The binder covers a patch made of a short helix and the loops on either side of it, one rich in proline and glycine, the other mixing hydrophobic and polar side chains. This surface belongs to a methylated-DNA--protein-cysteine methyltransferase-related protein from Spirochaetales.

Target sequence: MTELTARIIEEIRAVPPGRVASYGEIARRAGNPRGARQVVRVLHSYSASCNLPWHRILGKDGKIRLPPGGGLEDQAALLSGEGIELKVSRNGEEIRVDMGRYGGITP

Starting minibinder: DAKLINKLFVAFLYFLSALRKLIKAYARGKGENKEEFRRALKEFFEKAAEFLKRSEEAAKELSPEDIIALFLFLKKRFEKYLKYLEREIRKARQ

The predicted pose of the binder on its target:
Amino acid sequence: MTELTARIIEEIRAVPPGRVASYGEIARRAGNPRGARQVVRVLHSYSASCNLPWHRILGKDGKIRLPPGGGLEDQAALLSGEGIELKVSRNGEEIRVDMGRYGGITP
Amino acid sequence: DAKLINKLFVAFLYFLSALRKLIKAYARGKGENKEEFRRALKEFFEKAAEFLKRSEEAAKELSPEDIIALFLFLKKRFEKYLKYLEREIRKARQ
Repeated sequence: MTELTARIIEEIRAVPPGRVASYGEIARRAGNPRGARQVVRVLHSYSASCNLPWHRILGKDGKIRLPPGGGLEDQAALLSGEGIELKVSRNGEEIRVDMGRYGGITP
Repeated sequence: DAKLINKLFVAFLYFLSALRKLIKAYARGKGENKEEFRRALKEFFEKAAEFLKRSEEAAKELSPEDIIALFLFLKKRFEKYLKYLEREIRKARQ
């Protein structure tokens, strides 16, 4: 495991229950502000083995991008269970988190 | 009303999450990891009961038109869920 990967893991772990962070925010805090794609790769590679709060990491727009039946419901349920309000579009196609309201590492 | 519909939708999401976990636990273990499967089954029934409860509450408050619209919305979500899940099961079997 590289030093950068370890820093990304630590920043992901630092997001407390009831809060969220963008991939870019995690990358910036880990010292690689252009590394949002690496954060995605770390989540894919290490979430299970390191028991990471992967559900708290979203894109800047707050949209849950996991597919229906492929994790969307899991992420949405975990976030809702932590008290995060989900915003559902009128046609039901998109589920979003208000990143301004729930964003950041500190409450 | 919007609060009631949101509670029902959240219960639906929990139900779908539990169903996915149950199906994956079955596919992964084929009965060999009985404790994982039993935990997933228990969770599935708990979430199904909560969804039914929220559906009952909605039925008391919503007009027939609103109930139909809600059901069509849930049905559309469930169809997308099943399509992806079927693909994942097929891929896992290869």

The 94-residue binder meets the target with its first and third helices. Helix 1 lies against target Glu73, Asp74, Ala77, Val88 and Ile95, while helix 3 reaches the target loops at Pro67–Gly70 and Asn91–Glu93. Every structure and outcome here comes from a prediction, with nothing measured in an assay. Each mutant carries substitutions in the binder and is compared with the best design so far, the incumbent, from which it is made.

## Mutant 1: Ser17→Asn + Arg77→Asp

Binder Ser17 sits against target Glu73 and Asp74, hydrogen-bonding to the latter, and binder Arg77 bonds to the backbone of target Gly92. The mutant ranks far worse and cannot be placed reliably on the target. Asparagine may crowd the serine's site, and aspartate may be repelled by nearby target carboxylates, but the two effects cannot be separated.

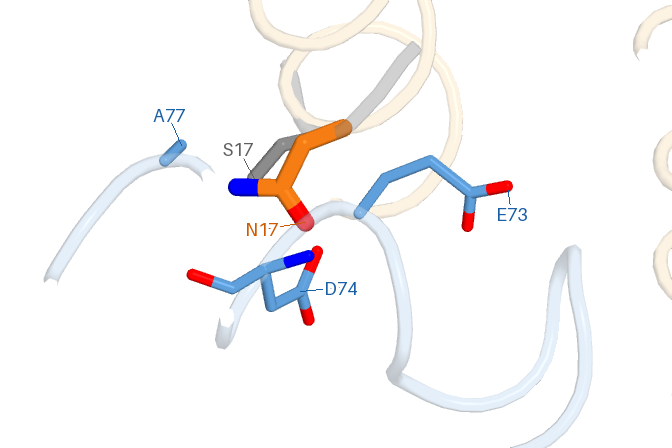
Ser17→Asn is laid onto the earlier pose near target Glu73, Asp74 and Ala77, with the old side chain gray, the new one orange and target residues blue. These views use one predicted model apiece and draw its polar contacts as dashes; a bond that most other predictions lack is treated as absent in the text.

## Mutant 2: Phe73→Asp + Arg77→Val

Binder Phe73 rests on target Asn91 and Gly92, beside the backbone hydrogen bond from binder Arg77. Predicted affinity decreases, and the binding mode becomes uncertain. Adding a negative charge while removing a positive one plausibly suits this loop poorly, since it carries target Glu93.

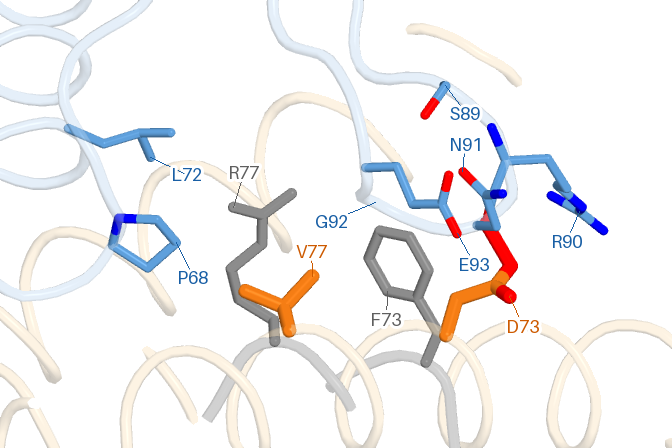
Phe73→Asp and Arg77→Val appear with target Pro68, Leu72 and Ser89–Glu93.

## Mutant 3: Lys34→Thr

Lys34, on binder helix 2, has no lasting contact with the target. The mutant underperforms in silico and yields no dependable pose. Contacts do not explain this, though β-branched threonine is generally a poorer helix former than lysine.

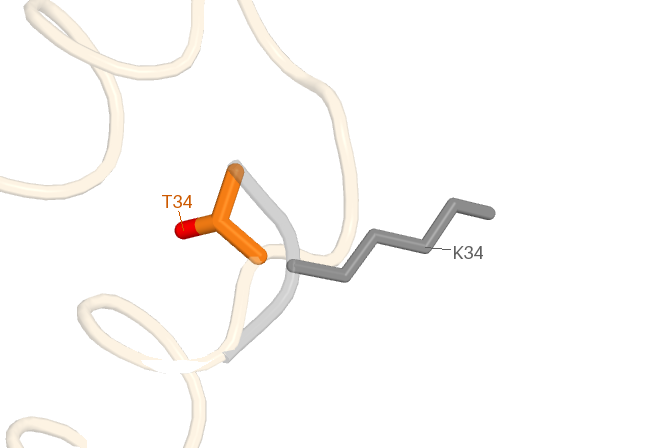
Lys34→Thr is shown with no target residue close enough to draw.

## Mutant 4: Phe73→Ala

This substitution removes the binder ring that lies on target Asn91 and Gly92. It outperforms the starting design in silico and becomes the incumbent.

The alanine still touches target Asn91. Elsewhere, binder Asn6 gains hydrogen bonds to the backbone of target Leu86 and Val88, and binder Phe9 trades target Ile95 for Gly92. Binder Tyr14 loses its bond to target Ala77, and binder Ser17 its packing against target Asp74. The smaller side chain may let the whole binder settle differently against the loop.

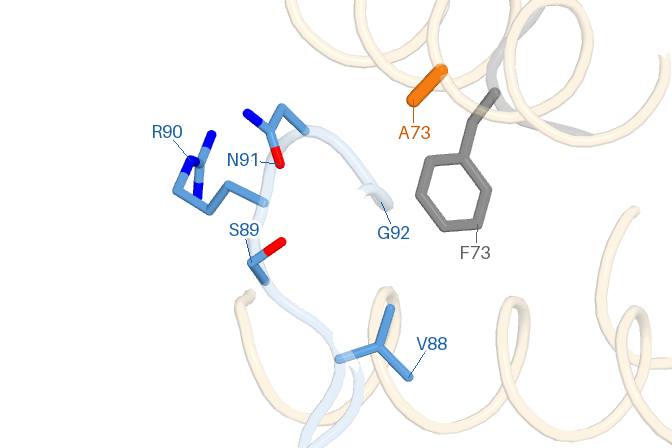
Phe73→Ala is drawn beside target Val88–Gly92.

## Mutant 5: Tyr14→Ser + Arg77→Asn

Binder Tyr14 covers target Ala77 and Ser80, hydrogen-bonding to Ser80 and the Gly81 backbone. Binder Arg77 now bonds to the backbone of target Gly92 and Glu93. The ranking is essentially unchanged, so the incumbent stays. Both new side chains only graze the target, but binder Leu13 gains contact with target Leu72 and Glu73, which may offset the losses.

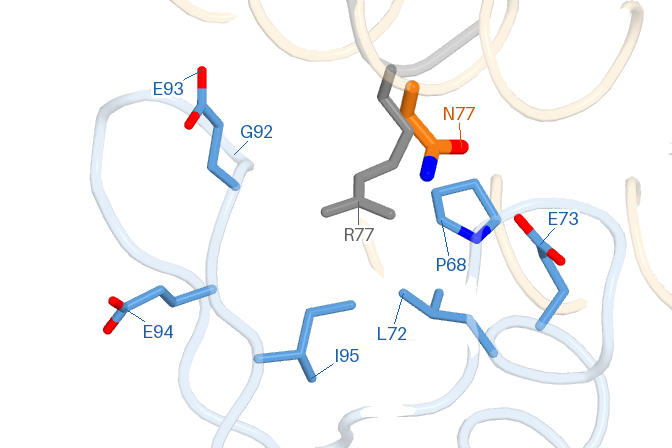
Arg77→Asn is shown among target Pro68, Leu72, Glu73 and Gly92–Ile95.

## Mutant 6: Lys76→Asn + Tyr81→Ile + Tyr84→His

Binder Lys76 forms a salt bridge with target Glu93. Binder Tyr81 lies on target Gly69 and Glu73, and binder Tyr84 on target Pro67, Gly69 and Gly70. By the score, this mutant is far inferior, and no trustworthy pose emerges. Glycine leaves backbone exposed for broad rings to cover, so replacing both tyrosines is a likely cost, though the missing charge could also matter.

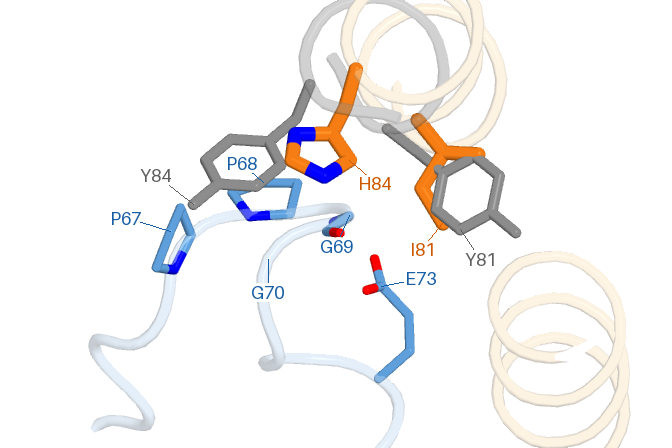
Tyr81→Ile and Tyr84→His appear with target Pro67–Gly70 and Glu73.

## Mutant 7: Arg20→Lys

Binder Arg20 pairs with target Asp74, lies along target Gly69 and Gly70, and hydrogen-bonds to the Gly69 backbone. Predicted affinity holds about steady, and the substitution is not kept. Lysine preserves both polar interactions but loses the packing, while binder Tyr14 regains its bond to target Ala77. A long, positively charged side chain seems sufficient here.

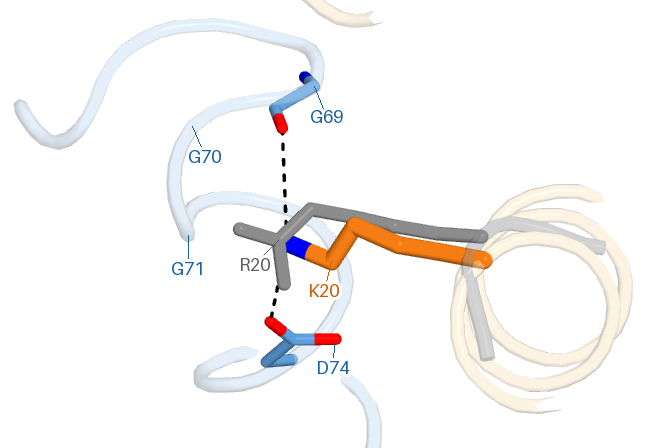
Arg20→Lys is drawn with target Gly69–Gly71 and Asp74.

## Mutant 8: Leu13→Lys

Binder Leu13 makes a hydrophobic contact with target Ile95. The substitution is expected to hurt badly, and the complex is no longer predicted with confidence. The likely reason is the cost of stripping water from a charged group to put it in a nonpolar site.

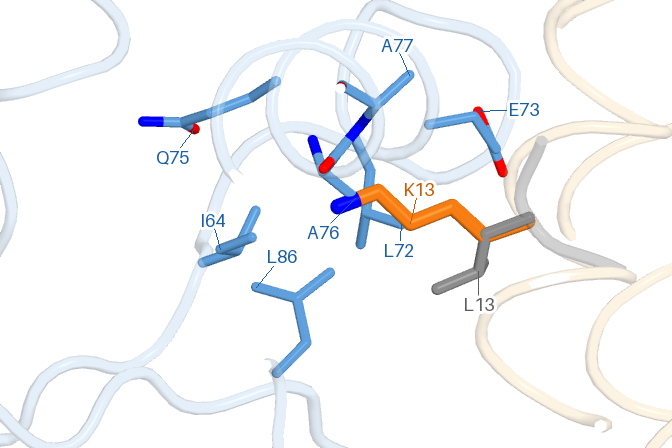
Leu13→Lys is overlaid on the earlier pose near target Ile64, Leu72, Ala76 and Leu86.

## Mutant 9: Ala69→Glu

Ala69, on binder helix 3, makes no consistent target contact. The mutant ranks level with the incumbent and is set aside. Glutamate finds no steady partner either, suggesting that it stays in solvent.

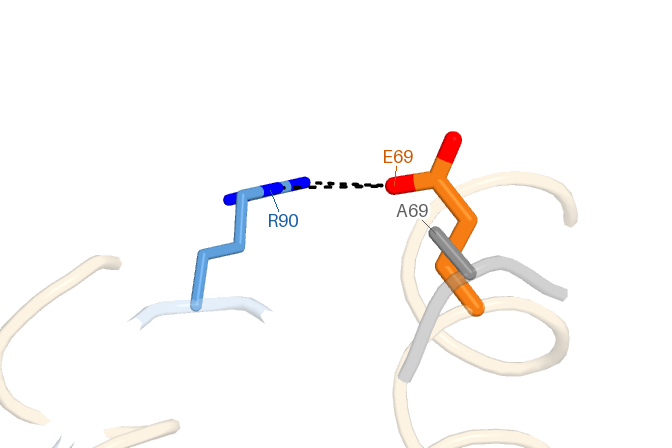
Ala69→Glu is shown with target Arg90.

## Mutant 10: Val10→Asn

Binder Val10 only brushes target Ser80, Leu86 and Val88. Predicted affinity decreases sharply, leaving no reliable pose. A polar amide may be poorly accommodated beside these mostly hydrophobic neighbours, or it may weaken helix 1. Light contact does not guarantee that a position is free to vary.

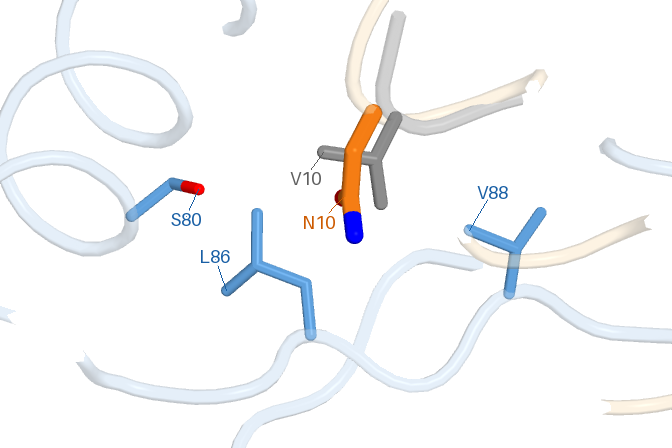
Val10→Asn appears beside target Ser80, Leu86 and Val88.

## Mutant 11: Val10→Gln + Arg77→His + Lys80→Trp

Binder Val10 changes again, along with Arg77, which bonds to target Gly92 and Glu93, and binder Lys80, which leans on target Pro68. The combination ranks far worse, with its placement unresolved. A polar residue at position 10 echoes the previous mutant, but either new ring could also contribute.

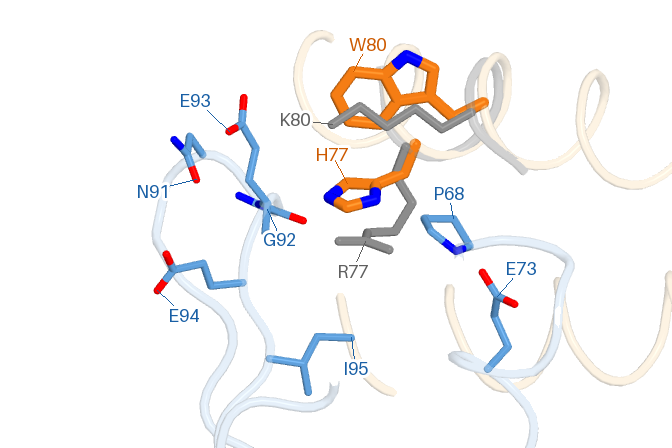
Arg77→His and Lys80→Trp are laid onto the earlier pose near target Pro68, Glu73 and Asn91–Ile95.

## Mutant 12: Arg77→Asn + Tyr84→Leu

Binder Arg77 holds the backbone of target Gly92 and Glu93, while binder Tyr84 covers target Pro67, Gly69 and Gly70. In silico the mutant underperforms by a wide margin and finds no convincing pose. Because Arg77→Asn is tolerated in mutant 5, albeit with a different partner, suspicion falls on position 84. Branched leucine probably covers the loop less well than a flat ring.

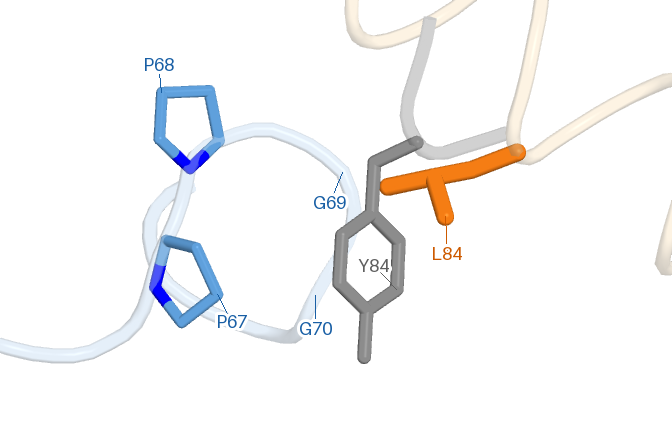
Tyr84→Leu is drawn against target Pro67–Gly70.

## Mutant 13: Arg77→Gln + Lys80→Leu

Both substitutions remove a positive charge from binder helix 3, where Arg77 bonds to target Gly92 and Glu93 and binder Lys80 touches target Pro68. Together they are expected to hurt greatly. Leucine keeps the proline contact, but glutamine only skims the target. Binder Tyr14 gains a bond to target Ala77, and binder Lys76 packs against target Glu93. Since losing the arginine's bonds is tolerated in mutant 5, the combined loss of charge near an acidic surface may be the larger problem.

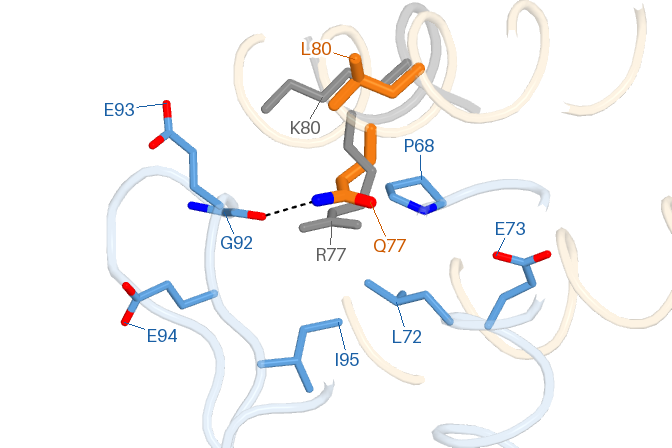
Arg77→Gln and Lys80→Leu appear with target Pro68, Leu72, Glu73 and Gly92–Ile95.

## Mutant 14: Tyr14→Arg + Asn33→Gly

Binder Tyr14 contacts target Ala77, Ser80 and Gly81, whereas Asn33, on binder helix 2, has no regular target partner. Predicted affinity increases, and both substitutions pass into the new incumbent. Arginine keeps the packing and the hydrogen bond to target Ser80 but drops the bond to Gly81; the new glycine makes no steady contact. Extra positive charge might complement the target's acidic helix, though neither substitution is tested alone.

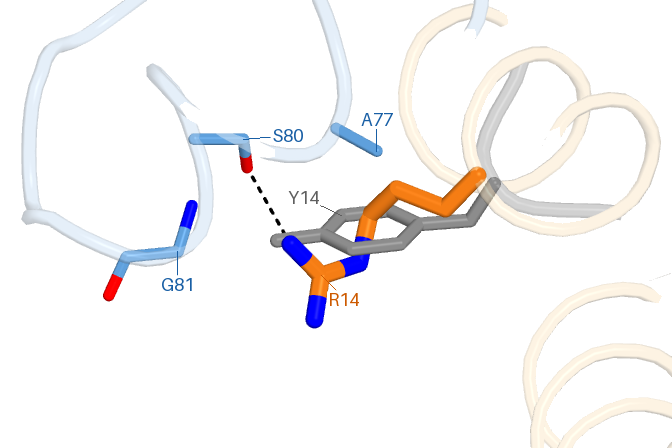
Tyr14→Arg is shown with target Ala77, Ser80 and Gly81.

## Mutant 15: Ile68→Ala + Tyr81→Phe + Leu85→Ile

Of these binder helix 3 residues, only Tyr81 consistently meets the target, at Gly69 and Glu73. The mutant is superior by the score and takes over as incumbent. Phenylalanine keeps the same contacts, suggesting that the hydroxyl is dispensable. Binder Ile85 now reaches target Gly69, while binder Ala68 stays out of the interface. Closer coverage of the loop could explain the gain, but the credit belongs to the set.

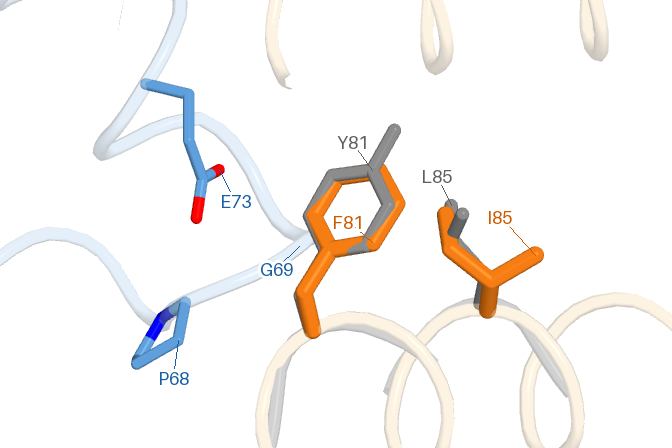
Tyr81→Phe and Leu85→Ile are drawn with target Pro68, Gly69 and Glu73.

## Mutant 16: Arg20→Lys + Phe37→Tyr + Tyr84→Trp

Binder Arg20 engages target Gly69, Gly70 and Asp74, binder Tyr84 spans target Pro67–Gly70, and binder Phe37 has no stable target contact. This mutant ranks worse and is dropped. Lysine again keeps the polar interactions without the packing, tryptophan loses target Pro67, and binder Tyr37 gains no partner. As Arg20→Lys alone is neutral in an earlier incumbent, the bulkier ring at 84 is a reasonable suspect, although position 37 could affect the binder's fold.

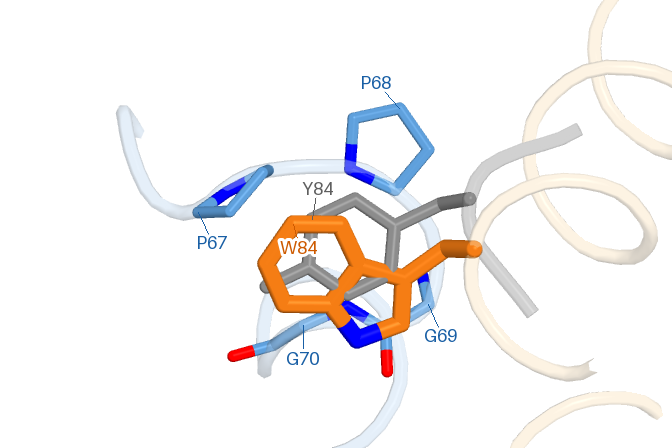
Tyr84→Trp appears beside target Pro67–Gly70.

## The resulting design and what the target favors

Mutant 15 is the overall best, ranking far better than the start with a confidently predicted interface. It carries Tyr14→Arg + Asn33→Gly + Ile68→Ala + Phe73→Ala + Tyr81→Phe + Leu85→Ile.

Final sequence: DAKLINKLFVAFLRFLSALRKLIKAYARGKGEGKEEFRRALKEFFEKAAEFLKRSEEAAKELSPEDIAALFLALKKRFEKFLKYIEREIRKARQ

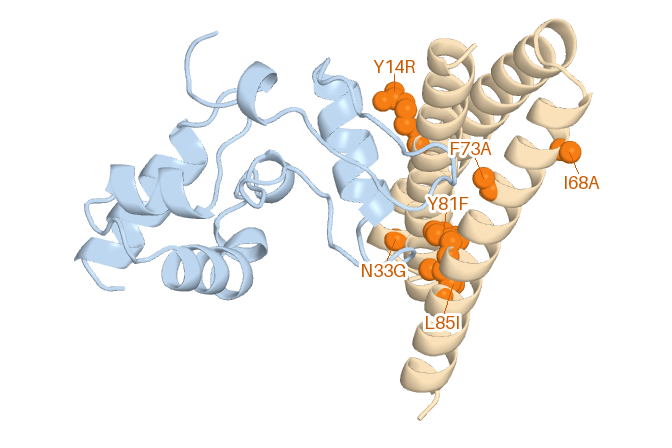
The whole final complex has the target in pale blue, the binder in pale orange and side chains that differ from the start as orange spheres.

On binder helix 1, the predictions favor nonpolar Val10 and Leu13, which join Phe9 in facing target Ala76, Val88 and Ile95. Polar contacts flank this patch: binder Asn6 bonds to loop backbone, binder Arg14 to target Ser80, and binder Ser17 and Arg20 to target Asp74. Lysine can serve at position 20, while positions 6 and 9 are never varied.

On binder helix 3, they favor Phe81 and Tyr84, with Ile85 alongside, over the target's proline- and glycine-rich loop. Small alanine is preferred to phenylalanine at binder position 73, and positive charge across 76, 77 and 80 appears useful, although Arg77 is replaceable in one setting.

The models argue against polar residues at binder position 10, a charge at 13, and combinations that strip positive charge from helix 3 or replace Tyr84. Even positions away from the interface deserve a check, since Lys34→Thr alone lowers predicted affinity.